The target is a DUF86 domain-containing protein, of which the sequence shown may be a single domain, and the binder is a nanobody (VHH). All structures and outcomes described here are computed predictions, and none comes from an experiment.

Target sequence: MKNDLLYVSNIQESIEAIESYTLEGKETFMQTRMIQDAVIRNFEVIGEATKRLSPEFRANLALFRYYCP

Starting nanobody: QVQLVESGGGLVQAGGSLRLSCAASGSISNVKKTGWYRQAPGKQRELVATILSSGSTLYADSVKGRFTISRDNAKNTVYLQMNSLKPEDTAVYYCRHYLKRGRSIQSYWGQGTQVTVSS

The two are predicted to dock like this:
């Protein structure tokens, strides 16, 4: 619980980085190793931060998604 | 209207340093990303360094540890500090700003500055 805001902030920052690194689109992404590597690293940050979210926080996200189609 | 002007290129001995500047004229806001690119004779233009609006940076493997990209928002200027220069770094260097305006991405190129590294 006390670290959930940090993990959410890390997730948000990584999503924004992925969007910014891929602004040139699919073809540039497919041709540019340094962009591909940066995107992969940011997805790994997202995955790790998501795993560290408290069970309570994750439960609230699941209920929100369930009740808000 | 946005115009980008690179400066700071020139002739330098191997092992030397140069600092490139990419200055923007006019009113510019919401720059999402700036990239430094280079194009050597007979080669395709390649990305060497990127700085995001967040301050996050990314470097090509060939320049990691030697080049540093930075930004001075008050001067609307992005810099590329190039240290430990090698003859392989000889190229025309270009900066490119990316702006998001609504649903579209707009980008602007500078005209380039020549960097020549002699052995």
């Amino acid at each position: 619980m006390k670290n959930d805001l940090l993990y959410v902030s890390n997730i948000q920052e990584s999503i924004e980085a992925i969007e910014s690194y891929t602004l040139e689109g699919k073809e540039t992404f497919m041709q540019t190793r340094m962009i591909q590597d940066a995107v992969i690293r940011n997805f790994e940050v997202i995955g790790e931060a998501t795993k560290r979210l408290s069970p309570e926080f994750r439960a609230n996200l699941a209920l929100f998604r369930y009740y808000c189609p | 209207q946005v115009q980008l002007v690179e400066s700071g290129g020139g002739l330098v001995q191997a092992g030397g340093s140069l600092r490139l500047s990419c200055a923007a004229s006019g009113s510019i806001s919401n720059v999402k990303k700036t990239g430094w690119y280079r194009q050597a004779p007979g080669k395709q233009r390649e990305l060497v360094a990127t700085i995001l609006s967040s301050g996050s940076t990314l470097y090509a493997d060939s320049v990691k540890g030697r080049f540093t990209i930075s930004r001075d928002n008050a001067k609307n200027t992005v810099y590329l500090q190039m240290n430990s220069l090698k003859p392989e770094d000889t190229a025309v260097y270009y900066c490119r700003h990316y702006l998001k305006r609504g649903r579209s991405i707009q980008s602007y190129w500078g005209q380039g500055t020549q960097v020549t590294v002699s052995s």

The site comprises target residues A17, S20, Y21, R33, M34, I35, A38 and R41 in helices, and L23, E24 and T32 in loops. Numbering is sequential along each chain and follows no antibody scheme. Each step makes one mutation in the nanobody and is compared with the baseline, the best design up to that point.

## Step 1: L52→I

The CDR2 mutation L52→I leaves the prediction essentially unchanged. Isoleucine, like leucine, rests against target A17, S20 and Y21, and binder T50 gains a contact with Y21. The two side chains are equal in size and similarly hydrophobic, which probably makes them interchangeable in this setting. The baseline keeps leucine.

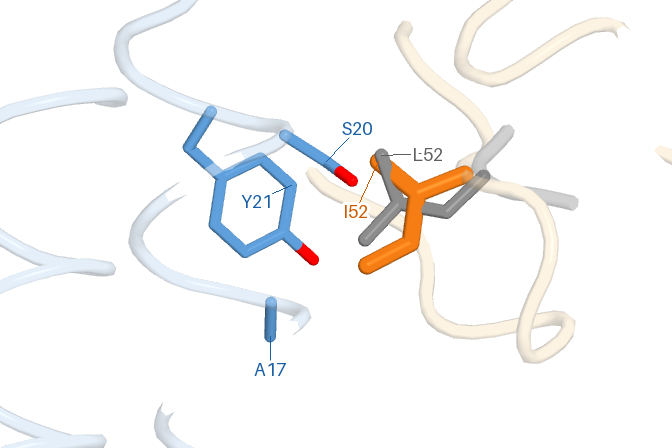
L52→I beside target A17, S20 and Y21, with the old side chain in gray, the new one in orange and target residues in blue. Each close-up shows one of several predicted models, with close polar atoms joined by dashes; the description keeps to bonds found in a majority of the models.

## Step 2: I105→V

I105→V, in CDR3, is predicted to be tolerated, with no clear gain. Valine is shorter by one carbon but still reaches target L23, so this hydrophobic contact apparently does not need the extra length. The mutation is not carried forward.

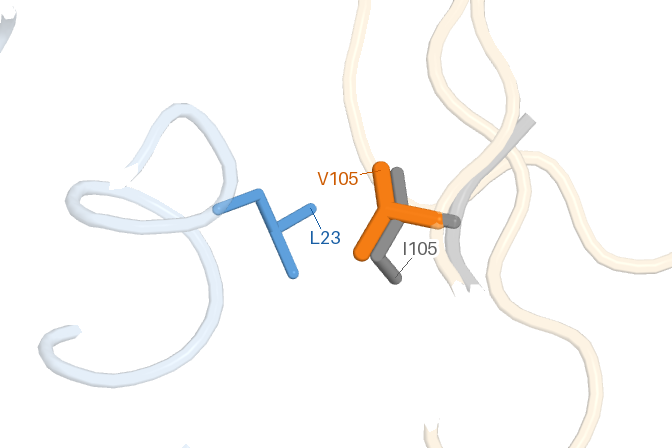
I105→V beside target L23.

## Step 3: L58→Y

With L58→Y in CDR2, the modelled interface deteriorates sharply. Leucine lies against target Y21, M34 and A38, whereas the tyrosine variant cannot be placed reliably on the target. A rigid ring with a polar tip may be too large for the space between these helical residues. Leucine stays.

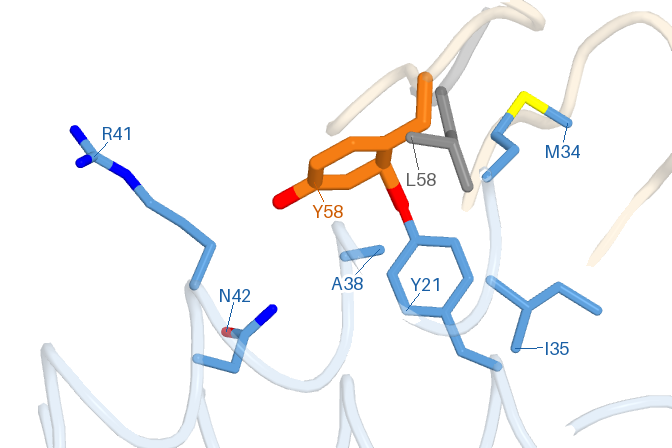
L58→Y among target Y21, M34, I35, A38, R41 and N42.

## Step 4: Y98→R

The CDR3 mutation Y98→R is strongly disfavored by the calculation. Tyrosine both lies against target E24 and hydrogen-bonds to it. Arginine could in principle pair with that carboxylate, but no dependable complex emerges. A complementary charge seems a poor substitute for the shape of the ring, and the baseline is unchanged.

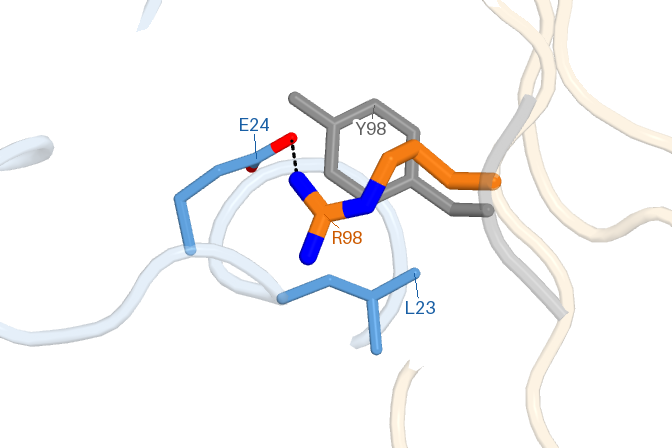
Y98→R near target L23 and E24.

## Step 5: R96→H

R96→H, also in CDR3, scores below the baseline. Arginine only grazes target E24, and the histidine variant has no well-defined binding mode. So slight a contact does not explain the loss, although a shorter, mostly neutral side chain would offer less electrostatic attraction to E24. Arginine is retained.

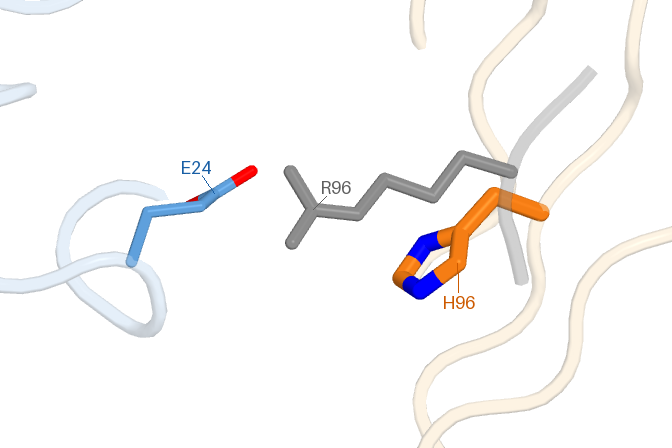
R96→H near target E24.

## Step 6: K33→Y

For K33→Y in CDR1, the predicted effect is positive. Lysine forms a salt bridge with target E24, hydrogen-bonds to the backbone of S20 and Y21, and touches S20 and L23. Tyrosine instead lies against Y21 and E24 and hydrogen-bonds to E24, while binder Y98 gives up its own bond to that residue.

A ring that covers target surface while still providing a polar partner for E24 appears to be worth more than the flexible lysine and its charge. K33→Y enters the baseline.

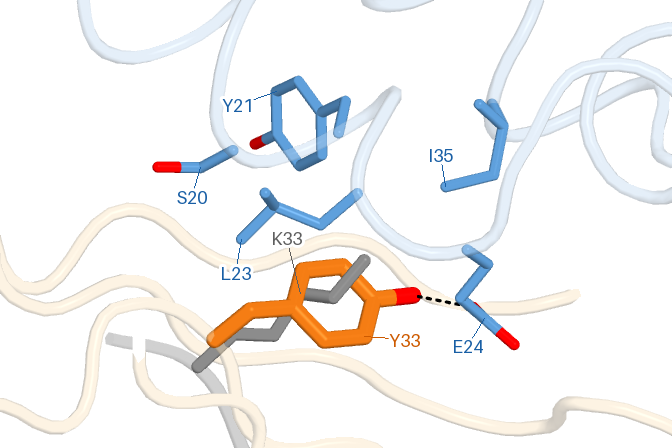
K33→Y among target S20, Y21, L23, E24 and I35.

## Step 7: L58→F

L58→F is predicted to be damaging. In the current baseline, leucine contacts target Y21, M34, I35 and A38. Phenylalanine keeps M34 and A38 but trades Y21 and I35 for the charged D37 and R41.

Elsewhere, binder Y33 gains a contact with S20, and binder T50 touches and hydrogen-bonds to Y21, but binder Y33 and Y37 both lose their hydrogen bonds to target E24. The ring plausibly shifts the nanobody at the expense of those bonds. The mutation is discarded.

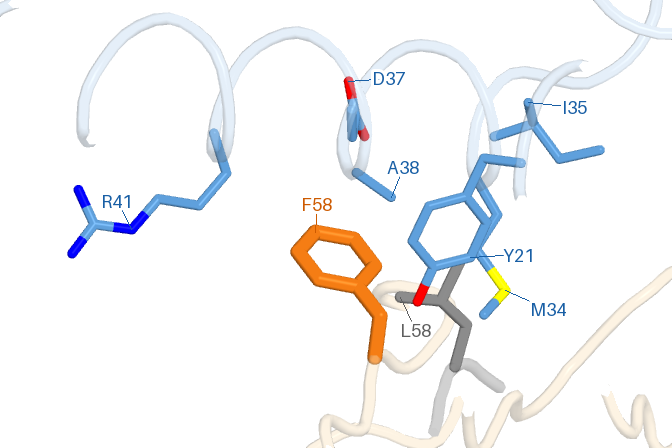
L58→F among target Y21, M34, I35, D37, A38 and R41.

## Step 8: Y33→F

The Y33→F variant scores far below the baseline. The mutation removes only the hydroxyl through which tyrosine bonds to target E24, yet the calculation no longer settles on a complex. This suggests that the ring alone is insufficient and that the nearby carboxylate needs a polar partner. Tyrosine stays.

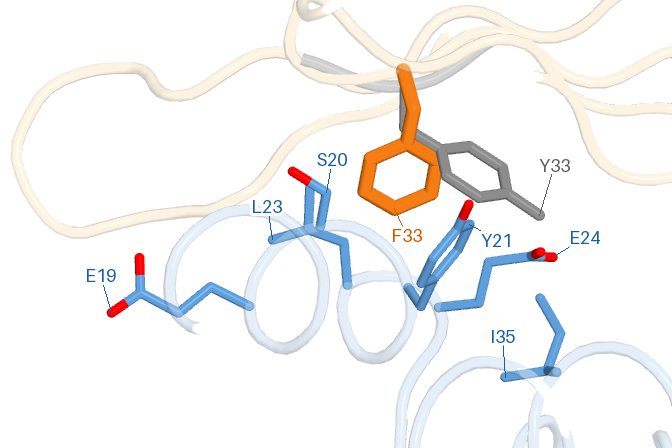
Y33→F, laid onto the baseline pose, with target E19, S20, Y21, L23, E24 and I35.

## Step 9: L52→F

L52→F has a strongly negative predicted effect. Leucine fits against target A17, S20 and Y21, while the position of the phenylalanine variant on the target is uncertain. This stretch of helix probably approaches the nanobody too closely to admit an aromatic ring. The baseline stands.

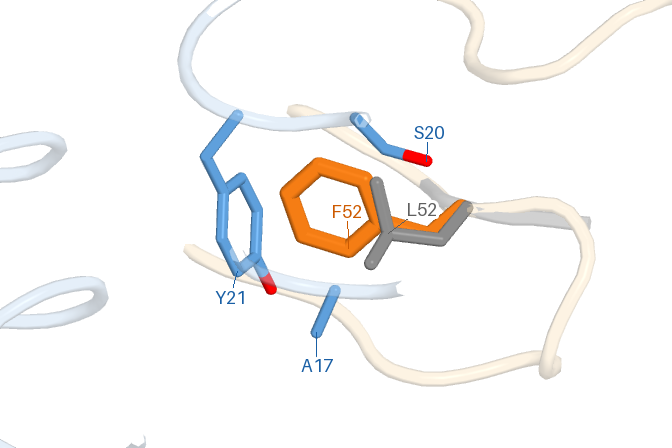
L52→F, laid onto the baseline pose, with target A17, S20 and Y21.

## Step 10: S56→F

The calculation disfavors S56→F in CDR2. Serine makes only marginal contact with target Y21. Phenylalanine sits more fully against it, and binder Y33 gains a contact with S20. These added contacts do not account for the decline, though the loss of a small polar side chain may matter. Serine is kept.

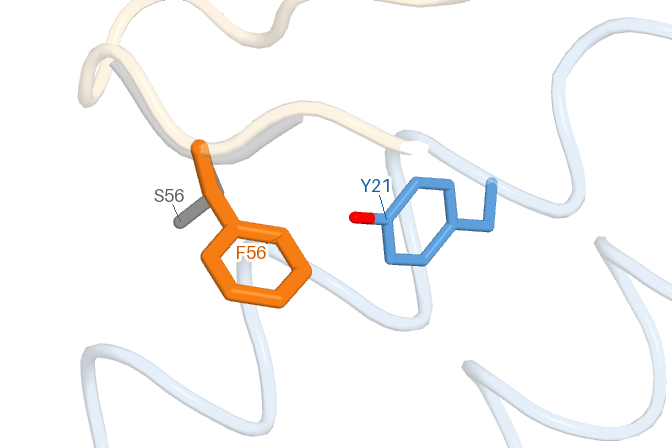
S56→F beside target Y21.

## Step 11: Y33→W

Y33→W is predicted to be severely damaging. Tyrosine contacts target Y21 and bonds to E24, but tryptophan yields no trustworthy arrangement of the two chains. Its indole can donate a hydrogen bond, yet it is wider and holds the donor in a different place, so it probably cannot reproduce the fit of tyrosine. It is not adopted.

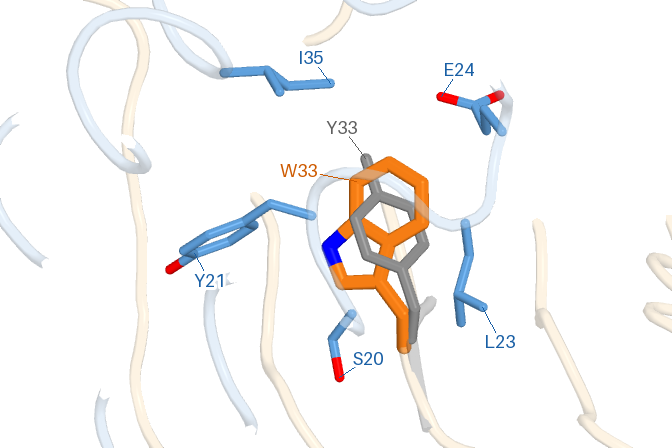
Y33→W among target S20, Y21, L23, E24 and I35.

## Step 12: L58→A

With L58→A, the modelled interface improves. Alanine retains the contact with target Y21 and gives up those that leucine makes with M34, I35 and A38. Lost contacts do not by themselves explain a gain. Together with the tyrosine and phenylalanine results, however, they suggest a crowded position where a smaller side chain lets the surrounding surfaces meet more comfortably. The baseline becomes K33→Y/L58→A.

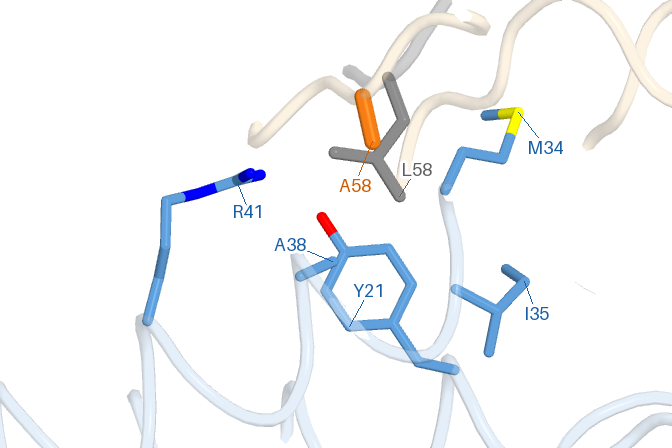
L58→A among target Y21, M34, I35, A38 and R41.

## Step 13: L52→W

L52→W scores far below the new baseline. Leucine still meets target A17, S20 and Y21, whereas the tryptophan variant cannot be docked with any certainty. As with phenylalanine, excess bulk against the helix is the likely cause, and the mutation is dropped.

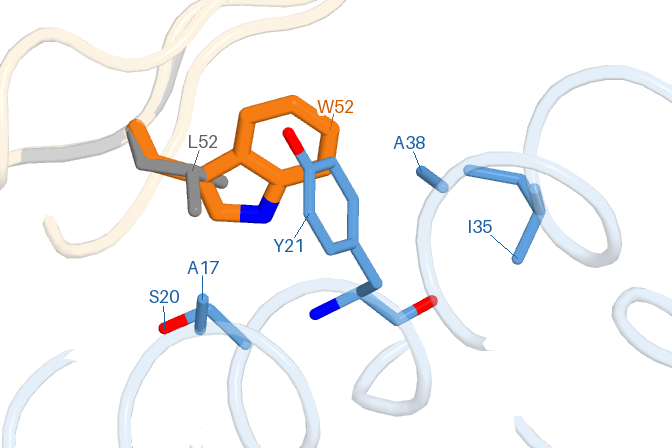
L52→W, laid onto the baseline pose, with target A17, S20, Y21, I35 and A38.

## Step 14: L52→I

On this baseline, L52→I is predicted to be advantageous. Isoleucine touches the same target residues as leucine, A17, S20 and Y21, and the differences lie elsewhere. Binder S56 now hydrogen-bonds to Y21 through both side chain and backbone, and binder T57 does so through its backbone. Binder R96 loses a salt bridge that it makes with target E24 in the baseline.

Branching closer to the backbone may help CDR2 settle around Y21. The same mutation is neutral in step 1, so its benefit appears to depend on Y33, A58 or both. It joins the baseline.

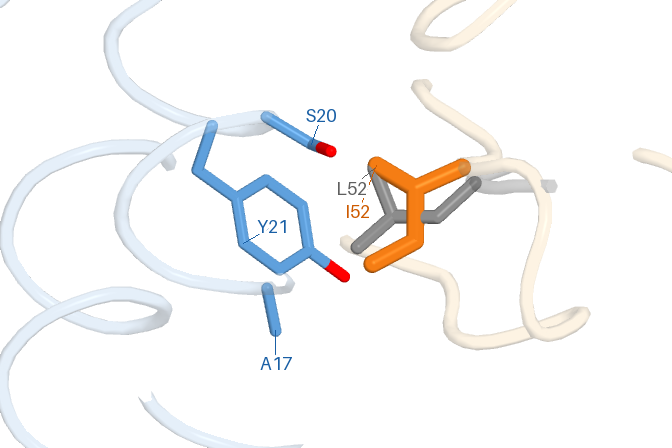
L52→I beside target A17, S20 and Y21.

## Step 15: Y33→R

For Y33→R, the predicted effect is negative. Tyrosine now lies against target Y21, E24 and I35 and bonds to E24. Arginine replaces these contacts with a salt bridge to E24 and hydrogen bonds to the backbone of S20 and Y21, much like the original lysine.

Binder R96 regains its salt bridge and binder Y98 its hydrogen bond to E24. However, binder K32 loses contact with target L23, and binder D61 comes close to the like-charged target D37. The added polar bonds apparently do not offset that repulsion and the lost packing. Tyrosine remains.

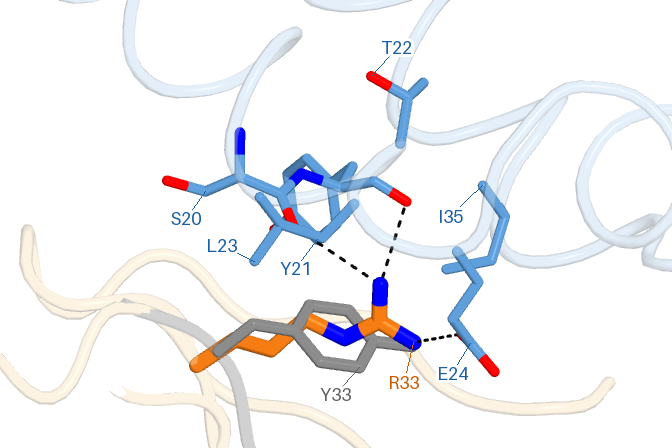
Y33→R among target S20, Y21, T22, L23, E24 and I35.

## Step 16: I105→V

I105→V scores about level with the baseline, as it does in step 2. Either side chain contacts target L23, again suggesting some latitude in size at this position. Isoleucine is retained.

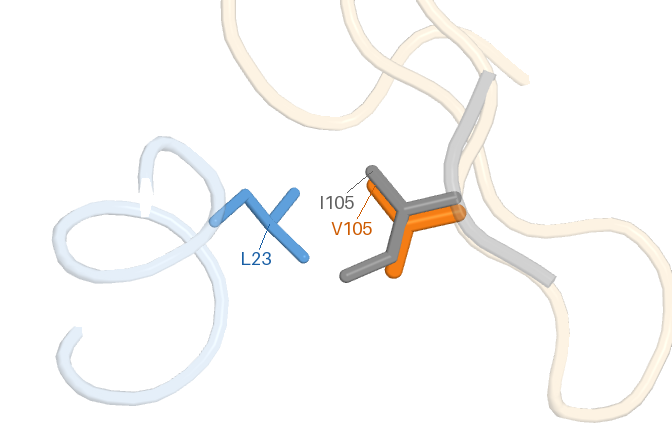
I105→V beside target L23.

## Final design and target preferences

The best design is K33→Y/L52→I/L58→A. It scores far above the starting nanobody, and its interface is predicted with confidence.

Final sequence: QVQLVESGGGLVQAGGSLRLSCAASGSISNVKYTGWYRQAPGKQRELVATIISSGSTAYADSVKGRFTISRDNAKNTVYLQMNSLKPEDTAVYYCRHYLKRGRSIQSYWGQGTQVTVSS

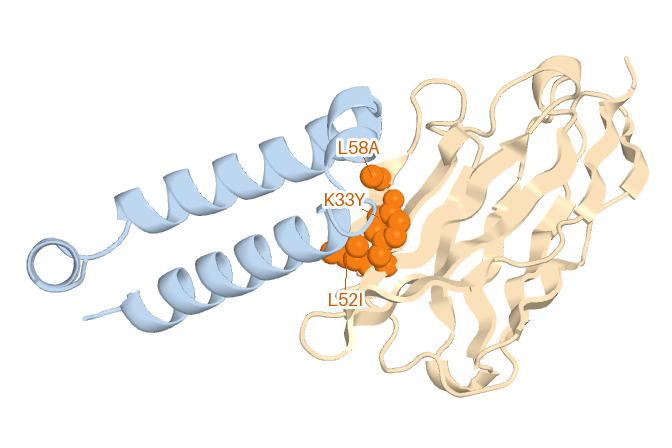
The whole final complex, with the target in pale blue, the nanobody in pale orange and the side chains that differ from the start as orange spheres.

The modelled interface centers on target Y21 and E24. Binder Y33 and I52 lie against Y21, while S56 and T57 hydrogen-bond to it. Binder Y33 and framework Y37 bond to E24, with Y98 alongside. Around this core, binder K32, Y98, K100 and I105 contact target L23, binder L47 covers M34 and I35, and binder T50 meets M34. The backbone of binder T57 also bonds to target R41, and binder D61 forms a salt bridge with target R33.

The predictions favor tyrosine at binder position 33, where it supplies both a ring and a hydroxyl for E24. They favor a compact aliphatic residue at 52, preferably isoleucine in the final context, together with alanine at 58 and serine at 56. Y98 and R96 are preferred to the single alternative tried at each, and position 105 accepts isoleucine or valine.

The calculations disfavor aromatic bulk at 52, 56 and 58, phenylalanine or tryptophan at 33, and trading the tyrosine at 33 or 98 for a positive charge. Overall, they favor a compact CDR2 fitted around target Y21 and tyrosines surrounding target E24.